Interface edits in a minibinder against a GIY-YIG domain-containing protein

The starting design is an 82-residue helical minibinder that sits with its third and fourth helices against a GIY-YIG domain-containing protein from a Dehalococcoidia bacterium. Every structure and binding outcome here comes from prediction, not measurement.

Target sequence: MAETPTISWAGTSGEKYLYWIYAIGTSFKAEPGNYIFAKETKPNTWAPVYIGQTGNLSERLNNHDEMPCIKRNGGTHIHAHINNAGETTRLAEERDLVSKWSPPCNG

Starting design: QKKNIIVQFSIFASIFLGNGDGGMSIEEFEEIFRKNSLEDLKLLRDLAFEAMEAADESIARKLNEVHVLLIRLIAEKEKELQ

The two are predicted to dock like this:
Amino acid sequence: MAETPTISWAGTSGEKYLYWIYAIGTSFKAEPGNYIFAKETKPNTWAPVYIGQTGNLSERLNNHDEMPCIKRNGGTHIHAHINNAGETTRLAEERDLVSKWSPPCNG
Amino acid sequence: QKKNIIVQFSIFASIFLGNGDGGMSIEEFEEIFRKNSLEDLKLLRDLAFEAMEAADESIARKLNEVHVLLIRLIAEKEKELQ
Repeated sequence: MAETPTISWAGTSGEKYLYWIYAIGTSFKAEPGNYIFAKETKPNTWAPVYIGQTGNLSERLNNHDEMPCIKRNGGTHIHAHINNAGETTRLAEERDLVSKWSPPCNG
Repeated sequence: QKKNIIVQFSIFASIFLGNGDGGMSIEEFEEIFRKNSLEDLKLLRDLAFEAMEAADESIARKLNEVHVLLIRLIAEKEKELQ
């Protein structure tokens, strides 16, 4: 039985966050969540291009305003997870990851 | 005392995973979790992660939401305690 592949991303805190791996263009539910546009630098090795959070994955990932930067930097996939633990929780995770990885399209 | 936390985690996970209209909101779970010590929050975080690794995809996705809430609460508790 095939399951969606996963990856854990570590933040500055040392905490690990589990993400599911999707191709860019995947349809997402209208659910809140955390996401990472990523590129595969070699088999099973990933680098983040943009890290974010949203109250609506469907709306945000359908037409992302940083897509030109993401494409320029080689982004091919979206790593994502639903997060109904509140905006504060989503922002805390985003900050922990952005501070660790400094993705080229964040900022 | 470890056994009590494991039982509490099982109860919380069951309620969260089984969400229906009569269940507790994430805010209510957060309120309950905040009453735990830093040590107990870290145990709950570890239990959530272990359960997530053992679960099938649908359960792992739900447990991941509990895991990230616990991570945030640990960070806040550490800041309070300095």

Helix 4 supplies most of the contacts, running from the target's N-terminal loop at Glu3 and Thr4, across strands bearing Trp20 and His81, to a helix bearing Thr88 and Thr89. Helix 3 meets target Glu15 and Leu18. Each design edits the baseline, meaning the best binder so far, and is compared with it.

In R61K+E65I+H67I+E76P, the original Arg61 lies on target Trp20 and hydrogen-bonds to Tyr22, while Glu65 engages target Ile82 through Asn84. His67 and Glu76 graze target Lys16 and Thr88, respectively. With these edits, the binder is predicted to bind far more loosely. No reliable pose emerges. Proline may disrupt helix 4, but its effect is not isolated.

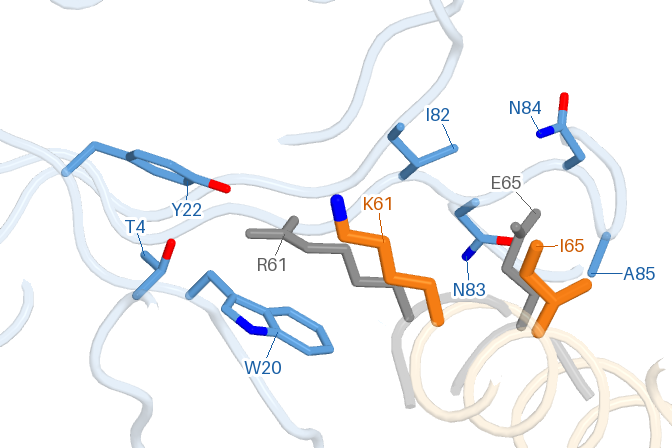
E65I and R61K near target Trp20, Tyr22 and Ile82 through Ala85, with old side chains gray, new ones orange and target residues blue. These views use one predicted model apiece and draw its polar contacts as dashes; the discussion ignores those that don't recur across predictions.

R45K+N64Y+E65T+R72E alters Glu65 along with Arg45, salt-bridged to target Glu15; Asn64, hydrogen-bonded to target His81 and the Leu18 backbone; and Arg72, resting on target Thr88 and Thr89. The combination is a large loss for predicted binding. Lys45 keeps the bridge and Tyr64 lies against the strands, but Thr65 and Glu72 largely disengage, which may account for the decline.

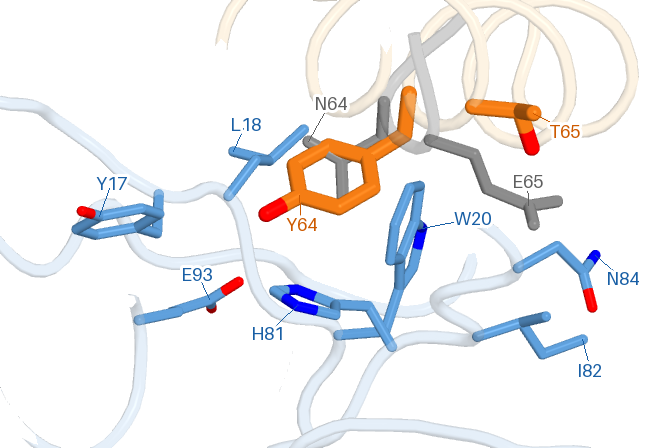
N64Y and E65T beside target Leu18, Trp20, His81 and Ile82.

H67M replaces a histidine that only brushes target Lys16. The variant's modelled binding falls far below the baseline's. It cannot be placed with confidence, a result that so light a contact does not explain.

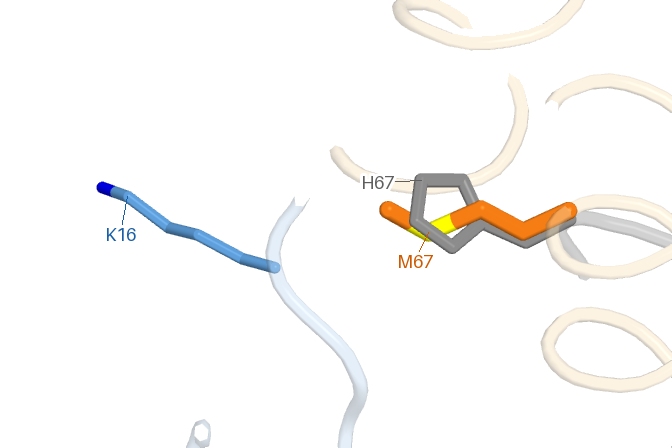
H67M beside target Lys16.

E57Y+R61F+E65D+H67F revisits Arg61, Glu65 and His67 and also replaces Glu57, which touches target Glu3 and hydrogen-bonds to Thr4. Computed target engagement is greatly reduced, and no dependable pose results. Aromatic rings may suit these polar positions poorly, although no single edit can be blamed.

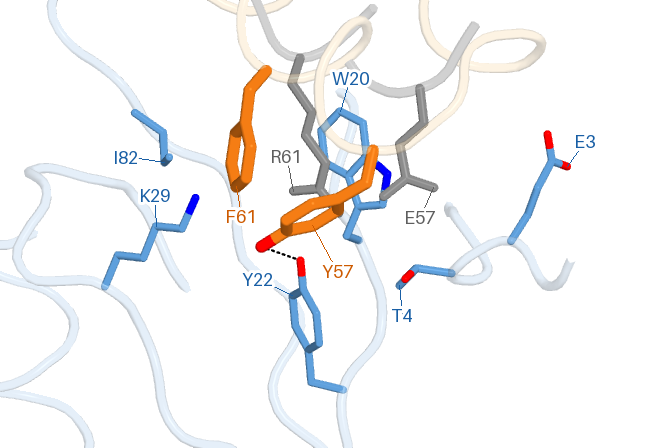
E57Y and R61F with target Glu3, Thr4, Trp20 and Tyr22.

D56W changes a binder loop residue in marginal contact with target Glu3. This design is expected to bind about as tightly as the baseline. Trp56 finds no lasting partner, so its large ring apparently adds nothing. The starting design remains the baseline.

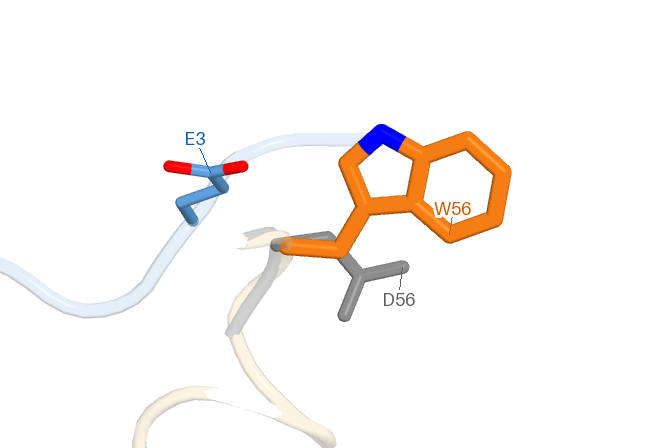
D56W near target Glu3.

F49I replaces a helix 3 phenylalanine that has no consistent contact with the target. The edit is a gain for predicted binding and is carried forward. Ile49 has no steady partner either, but binder Val68 now reaches target His81 and binder Arg72 reaches target Ala92, while Asn64 loses its hydrogen bond to target His81. The benefit seems indirect, perhaps arising from how the helices settle around a smaller side chain.

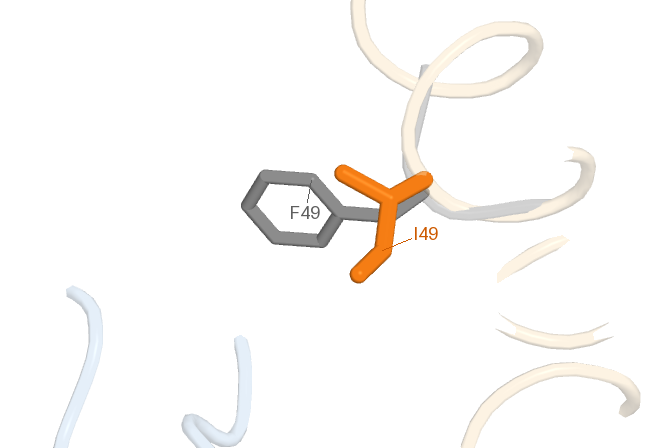
F49I, with no target residue close enough to draw.

I71F enlarges a helix 4 residue lying against target Glu15 and Tyr17. In predicted binding, the variant greatly underperforms the baseline. Phe71 keeps both partners and adds target Lys16, so the contacts do not explain the loss. The ring may simply fit less well.

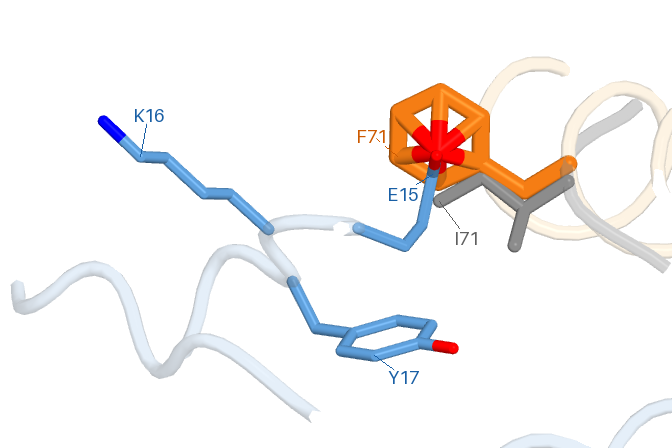
I71F against target Glu15, Lys16 and Tyr17.

V68N puts an amide where valine rests on target His81 and Thr89. Modelled engagement is reduced. In a shifted pose, Asn68 hydrogen-bonds to the target Ile82 backbone and touches Asn83, and binder Glu53 reaches target Ser8 and Lys16. However, Asn64 loses its bond to the target Leu18 backbone and Glu65 its packing on target Ile82 and Asn83, costs that may outweigh the gains.

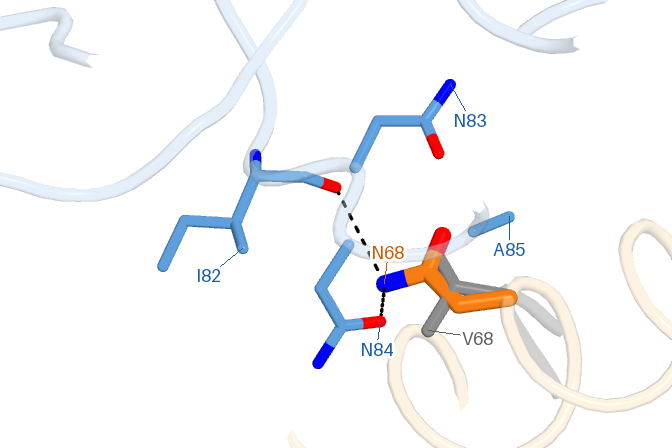
V68N beside target Ile82 through Ala85.

E65D+L69I+I71V+E76Q shortens Glu65 and Ile71 and changes two peripheral residues, Leu69 near target Ala85 and Thr89, and Glu76 near target Thr88. Binding is predicted to be much looser. Ile69 settles on target Ala85, but Asp65 and Val71 only skim former partners, suggesting that reach matters even when chemical character is conserved.

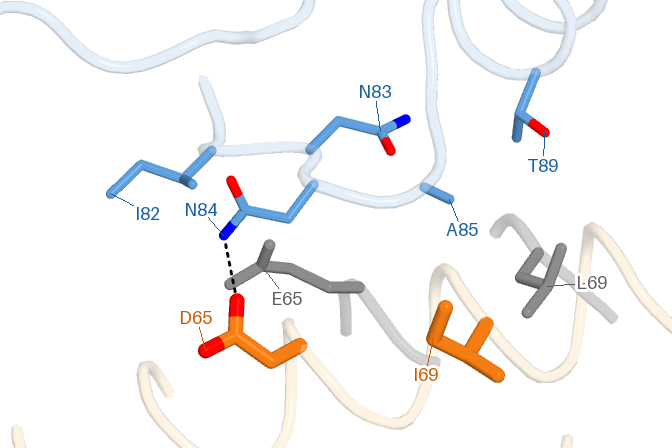
E65D and L69I with target Ile82 through Ala85 and Thr89.

E57N neutralizes the glutamate that hydrogen-bonds to target Thr4 while lying close to the like charge of target Glu3. The edit is a loss for computed binding. Asn57 bonds to target Glu3, Trp20 and the Thr4 backbone, but the other Thr4 bond disappears, as does Glu65's packing on target Ile82 and Asn83. Any relief of repulsion seems too small to compensate.

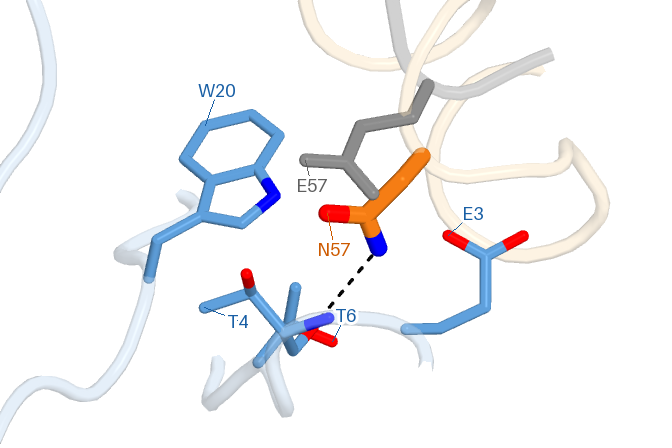
E57N among target Glu3, Thr4 and Trp20.

E57A trims the same Thr4-bonding glutamate to a methyl group. The variant's predicted binding trails the baseline's by a wide margin. Ala57 holds no steady contact, consistent with a need for polar reach toward the target's N-terminal loop.

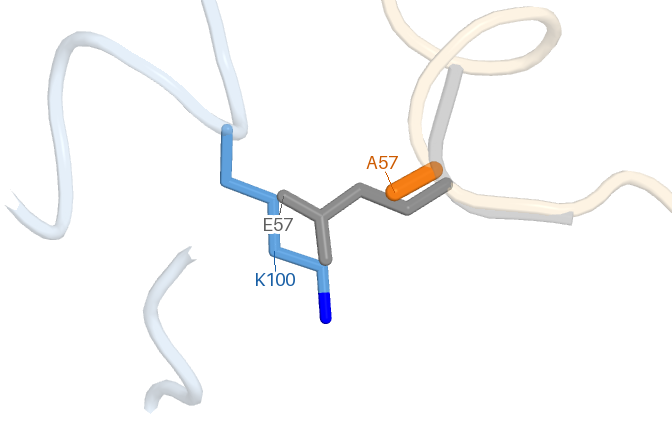
E57A with target Lys100.

R45K+E65K+V68N+R72K alters the binder's bridge to target Glu15, its contacts with target Ile82 through Asn84, and two residues resting on target Thr89. Predicted engagement is reduced. The pose moves, with Lys45 preserving the bridge and Asn68 bonding to target Asn84 and the Ile82 backbone. Lys65 disengages and Lys72 only grazes target Ala85, plausibly leaving the target helix poorly covered.

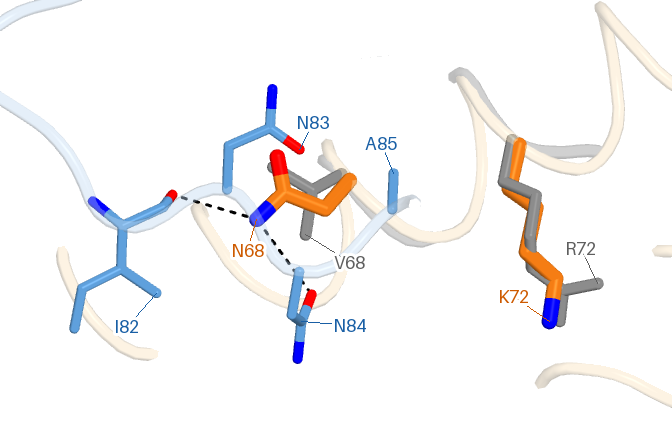
V68N and R72K near target Ile82 through Ala85.

R61I+V68L+L69V+E76Y replaces Arg61, which in this baseline bonds to target Thr4 and Tyr22; Val68, on target His81 and Thr89; and the peripheral Leu69 and Glu76. The design is expected to bind far more loosely. Leu68 contacts target Tyr17, His81 and Asn83, while Val69 and Tyr76 touch little or nothing. Ile61 stays on target Trp20 but cannot supply arginine's hydrogen bonds, one possible contributor to the loss.

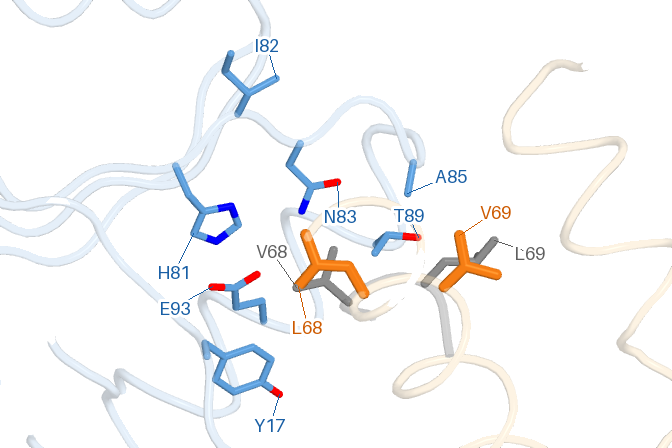
V68L and L69V with target Tyr17, His81, Asn83 and Ala85.

R72Y replaces an arginine that lies along target Thr88, Thr89 and Ala92 and hydrogen-bonds to Thr89. The edit is roughly neutral for predicted binding and is not kept. Tyr72 covers the same residues without the bond, suggesting that broad packing can suffice here.

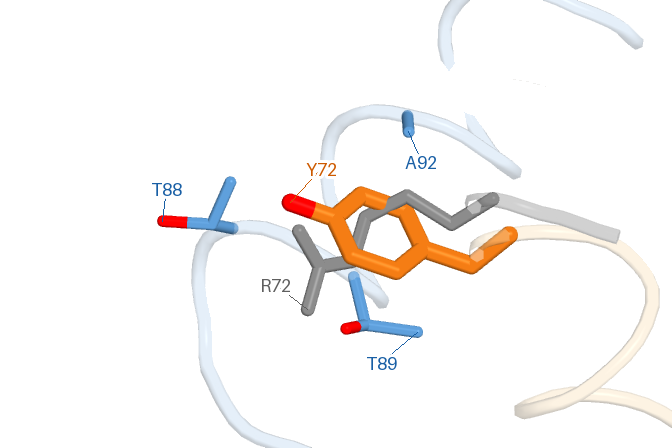
R72Y against target Thr88, Thr89 and Ala92.

H67M, now on the F49I baseline, again replaces the histidine at the edge of target Lys16. Its modelled binding falls well short of the baseline's, by a large margin and with no trustworthy pose. The repeat suggests a role for histidine that its contacts do not reveal.

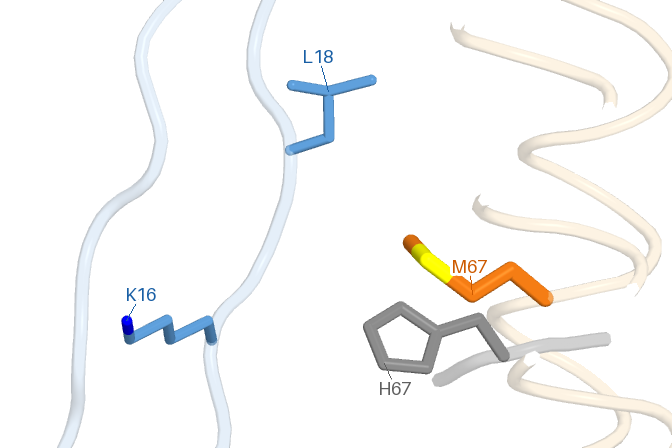
H67M near target Lys16 and Leu18.

In R45N+M52W+N64L+E65Q, the old residues respectively bridge to target Glu15, rest on Leu18, bond to the Leu18 backbone and engage Ile82 through Asn84. Computed engagement is sharply reduced, and the binder's placement is uncertain. Lost polar pairing and added bulk at position 52 are both plausible causes.

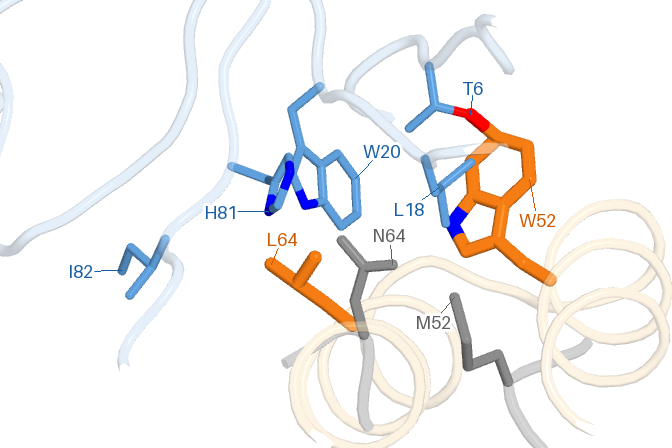
N64L and M52W with target Leu18, Trp20 and His81.

E57T puts a short, branched side chain in place of the glutamate bonded to target Thr4. The binder is predicted to bind much more loosely and has no well-defined pose. As asparagine also suggests, polarity without glutamate's length or charge appears insufficient.

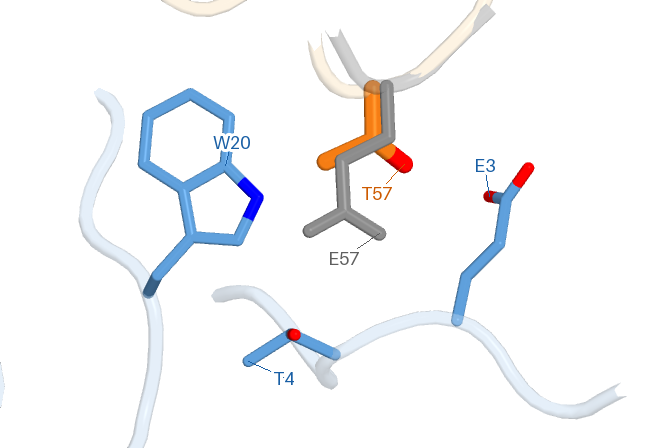
E57T near target Glu3, Thr4 and Trp20.

F12Y+V68N+R72K+A75L changes Val68, on target His81 and Thr89, and Arg72, on the target helix, together with Phe12 and Ala75, which lack steady target contacts. The combination is a gain for predicted binding and becomes the baseline. In a shifted pose, Asn68 bonds to the target Ile82 backbone and touches Asn83, Lys72 lies on target Ala85 and Thr89, and Leu75 covers target Thr89 and Ala92. Tyr12 stays off the interface. Because V68N fares worse in its earlier settings, leucine's added nonpolar surface may be what makes this pose favorable, although no design isolates it.

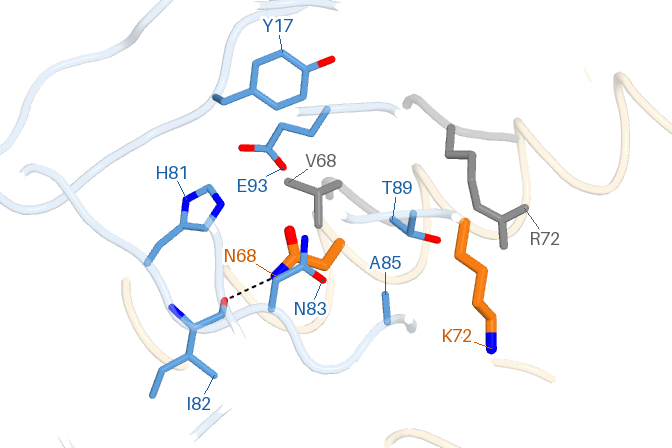
V68N and R72K with target Ile82, Asn83, Ala85 and Thr89.

N68D swaps the amide bonded to the target Ile82 backbone for a carboxylate. In predicted binding, the variant greatly underperforms the baseline. The pose shifts and Asp68 holds no stable contact. A likely reason is that aspartate, despite its similar shape, cannot donate a hydrogen bond to a backbone carbonyl and is costly to bury.

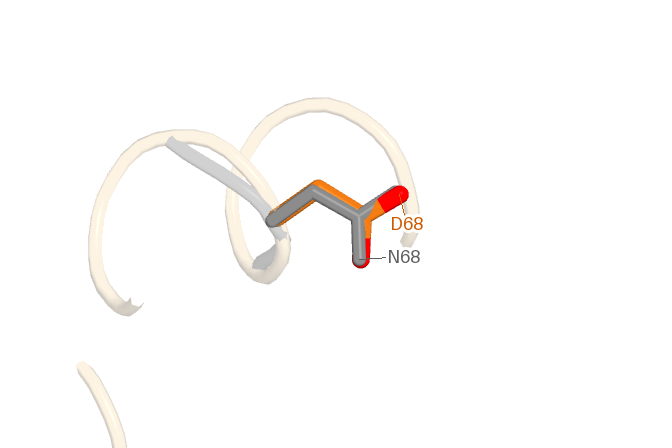
N68D on the binder.

The best design overall is F12Y+F49I+V68N+R72K+A75L, which has a confidently modelled interface and is predicted to bind better than the start.

Final design: QKKNIIVQFSIYASIFLGNGDGGMSIEEFEEIFRKNSLEDLKLLRDLAIEAMEAADESIARKLNEVHNLLIKLILEKEKELQ

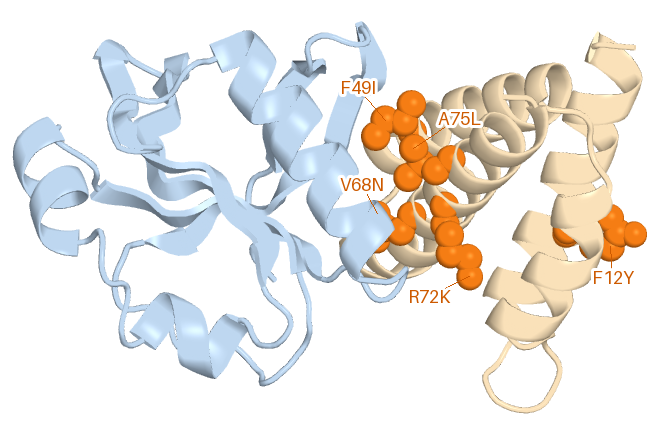
The final complex, with the target pale blue, the binder pale orange and side chains that differ from the start as orange spheres.

The predictions favor a helix 4 that offers polar side chains to the target's loops and strands: Glu57 for target Thr4, Arg61 for target Trp20 and Tyr22, and Asn64 and Asn68 for the target Ile82 backbone. Asn68 is favored only in company with Tyr12, Lys72 and Leu75. In the final pose, His67 bonds to target Glu15 and lies on Tyr17. Farther along, packing dominates, with Ile71 on target Tyr17 and Thr89, and a long side chain at 72 joining Leu75 over target Ala85, Thr89 and Ala92. On helix 3, Arg45 and Glu53 complement the charges of target Glu15 and Lys16, while the nonpolar Ile49 and Met52 cover target Leu18.

The predictions disfavor shorter side chains at binder position 57, methionine at 67, aspartate at 68 and phenylalanine at 71. Every design that replaces Arg45, Arg61, Asn64 or Glu65 also loses predicted binding, but those edits occur only in groups, so their individual costs remain uncertain.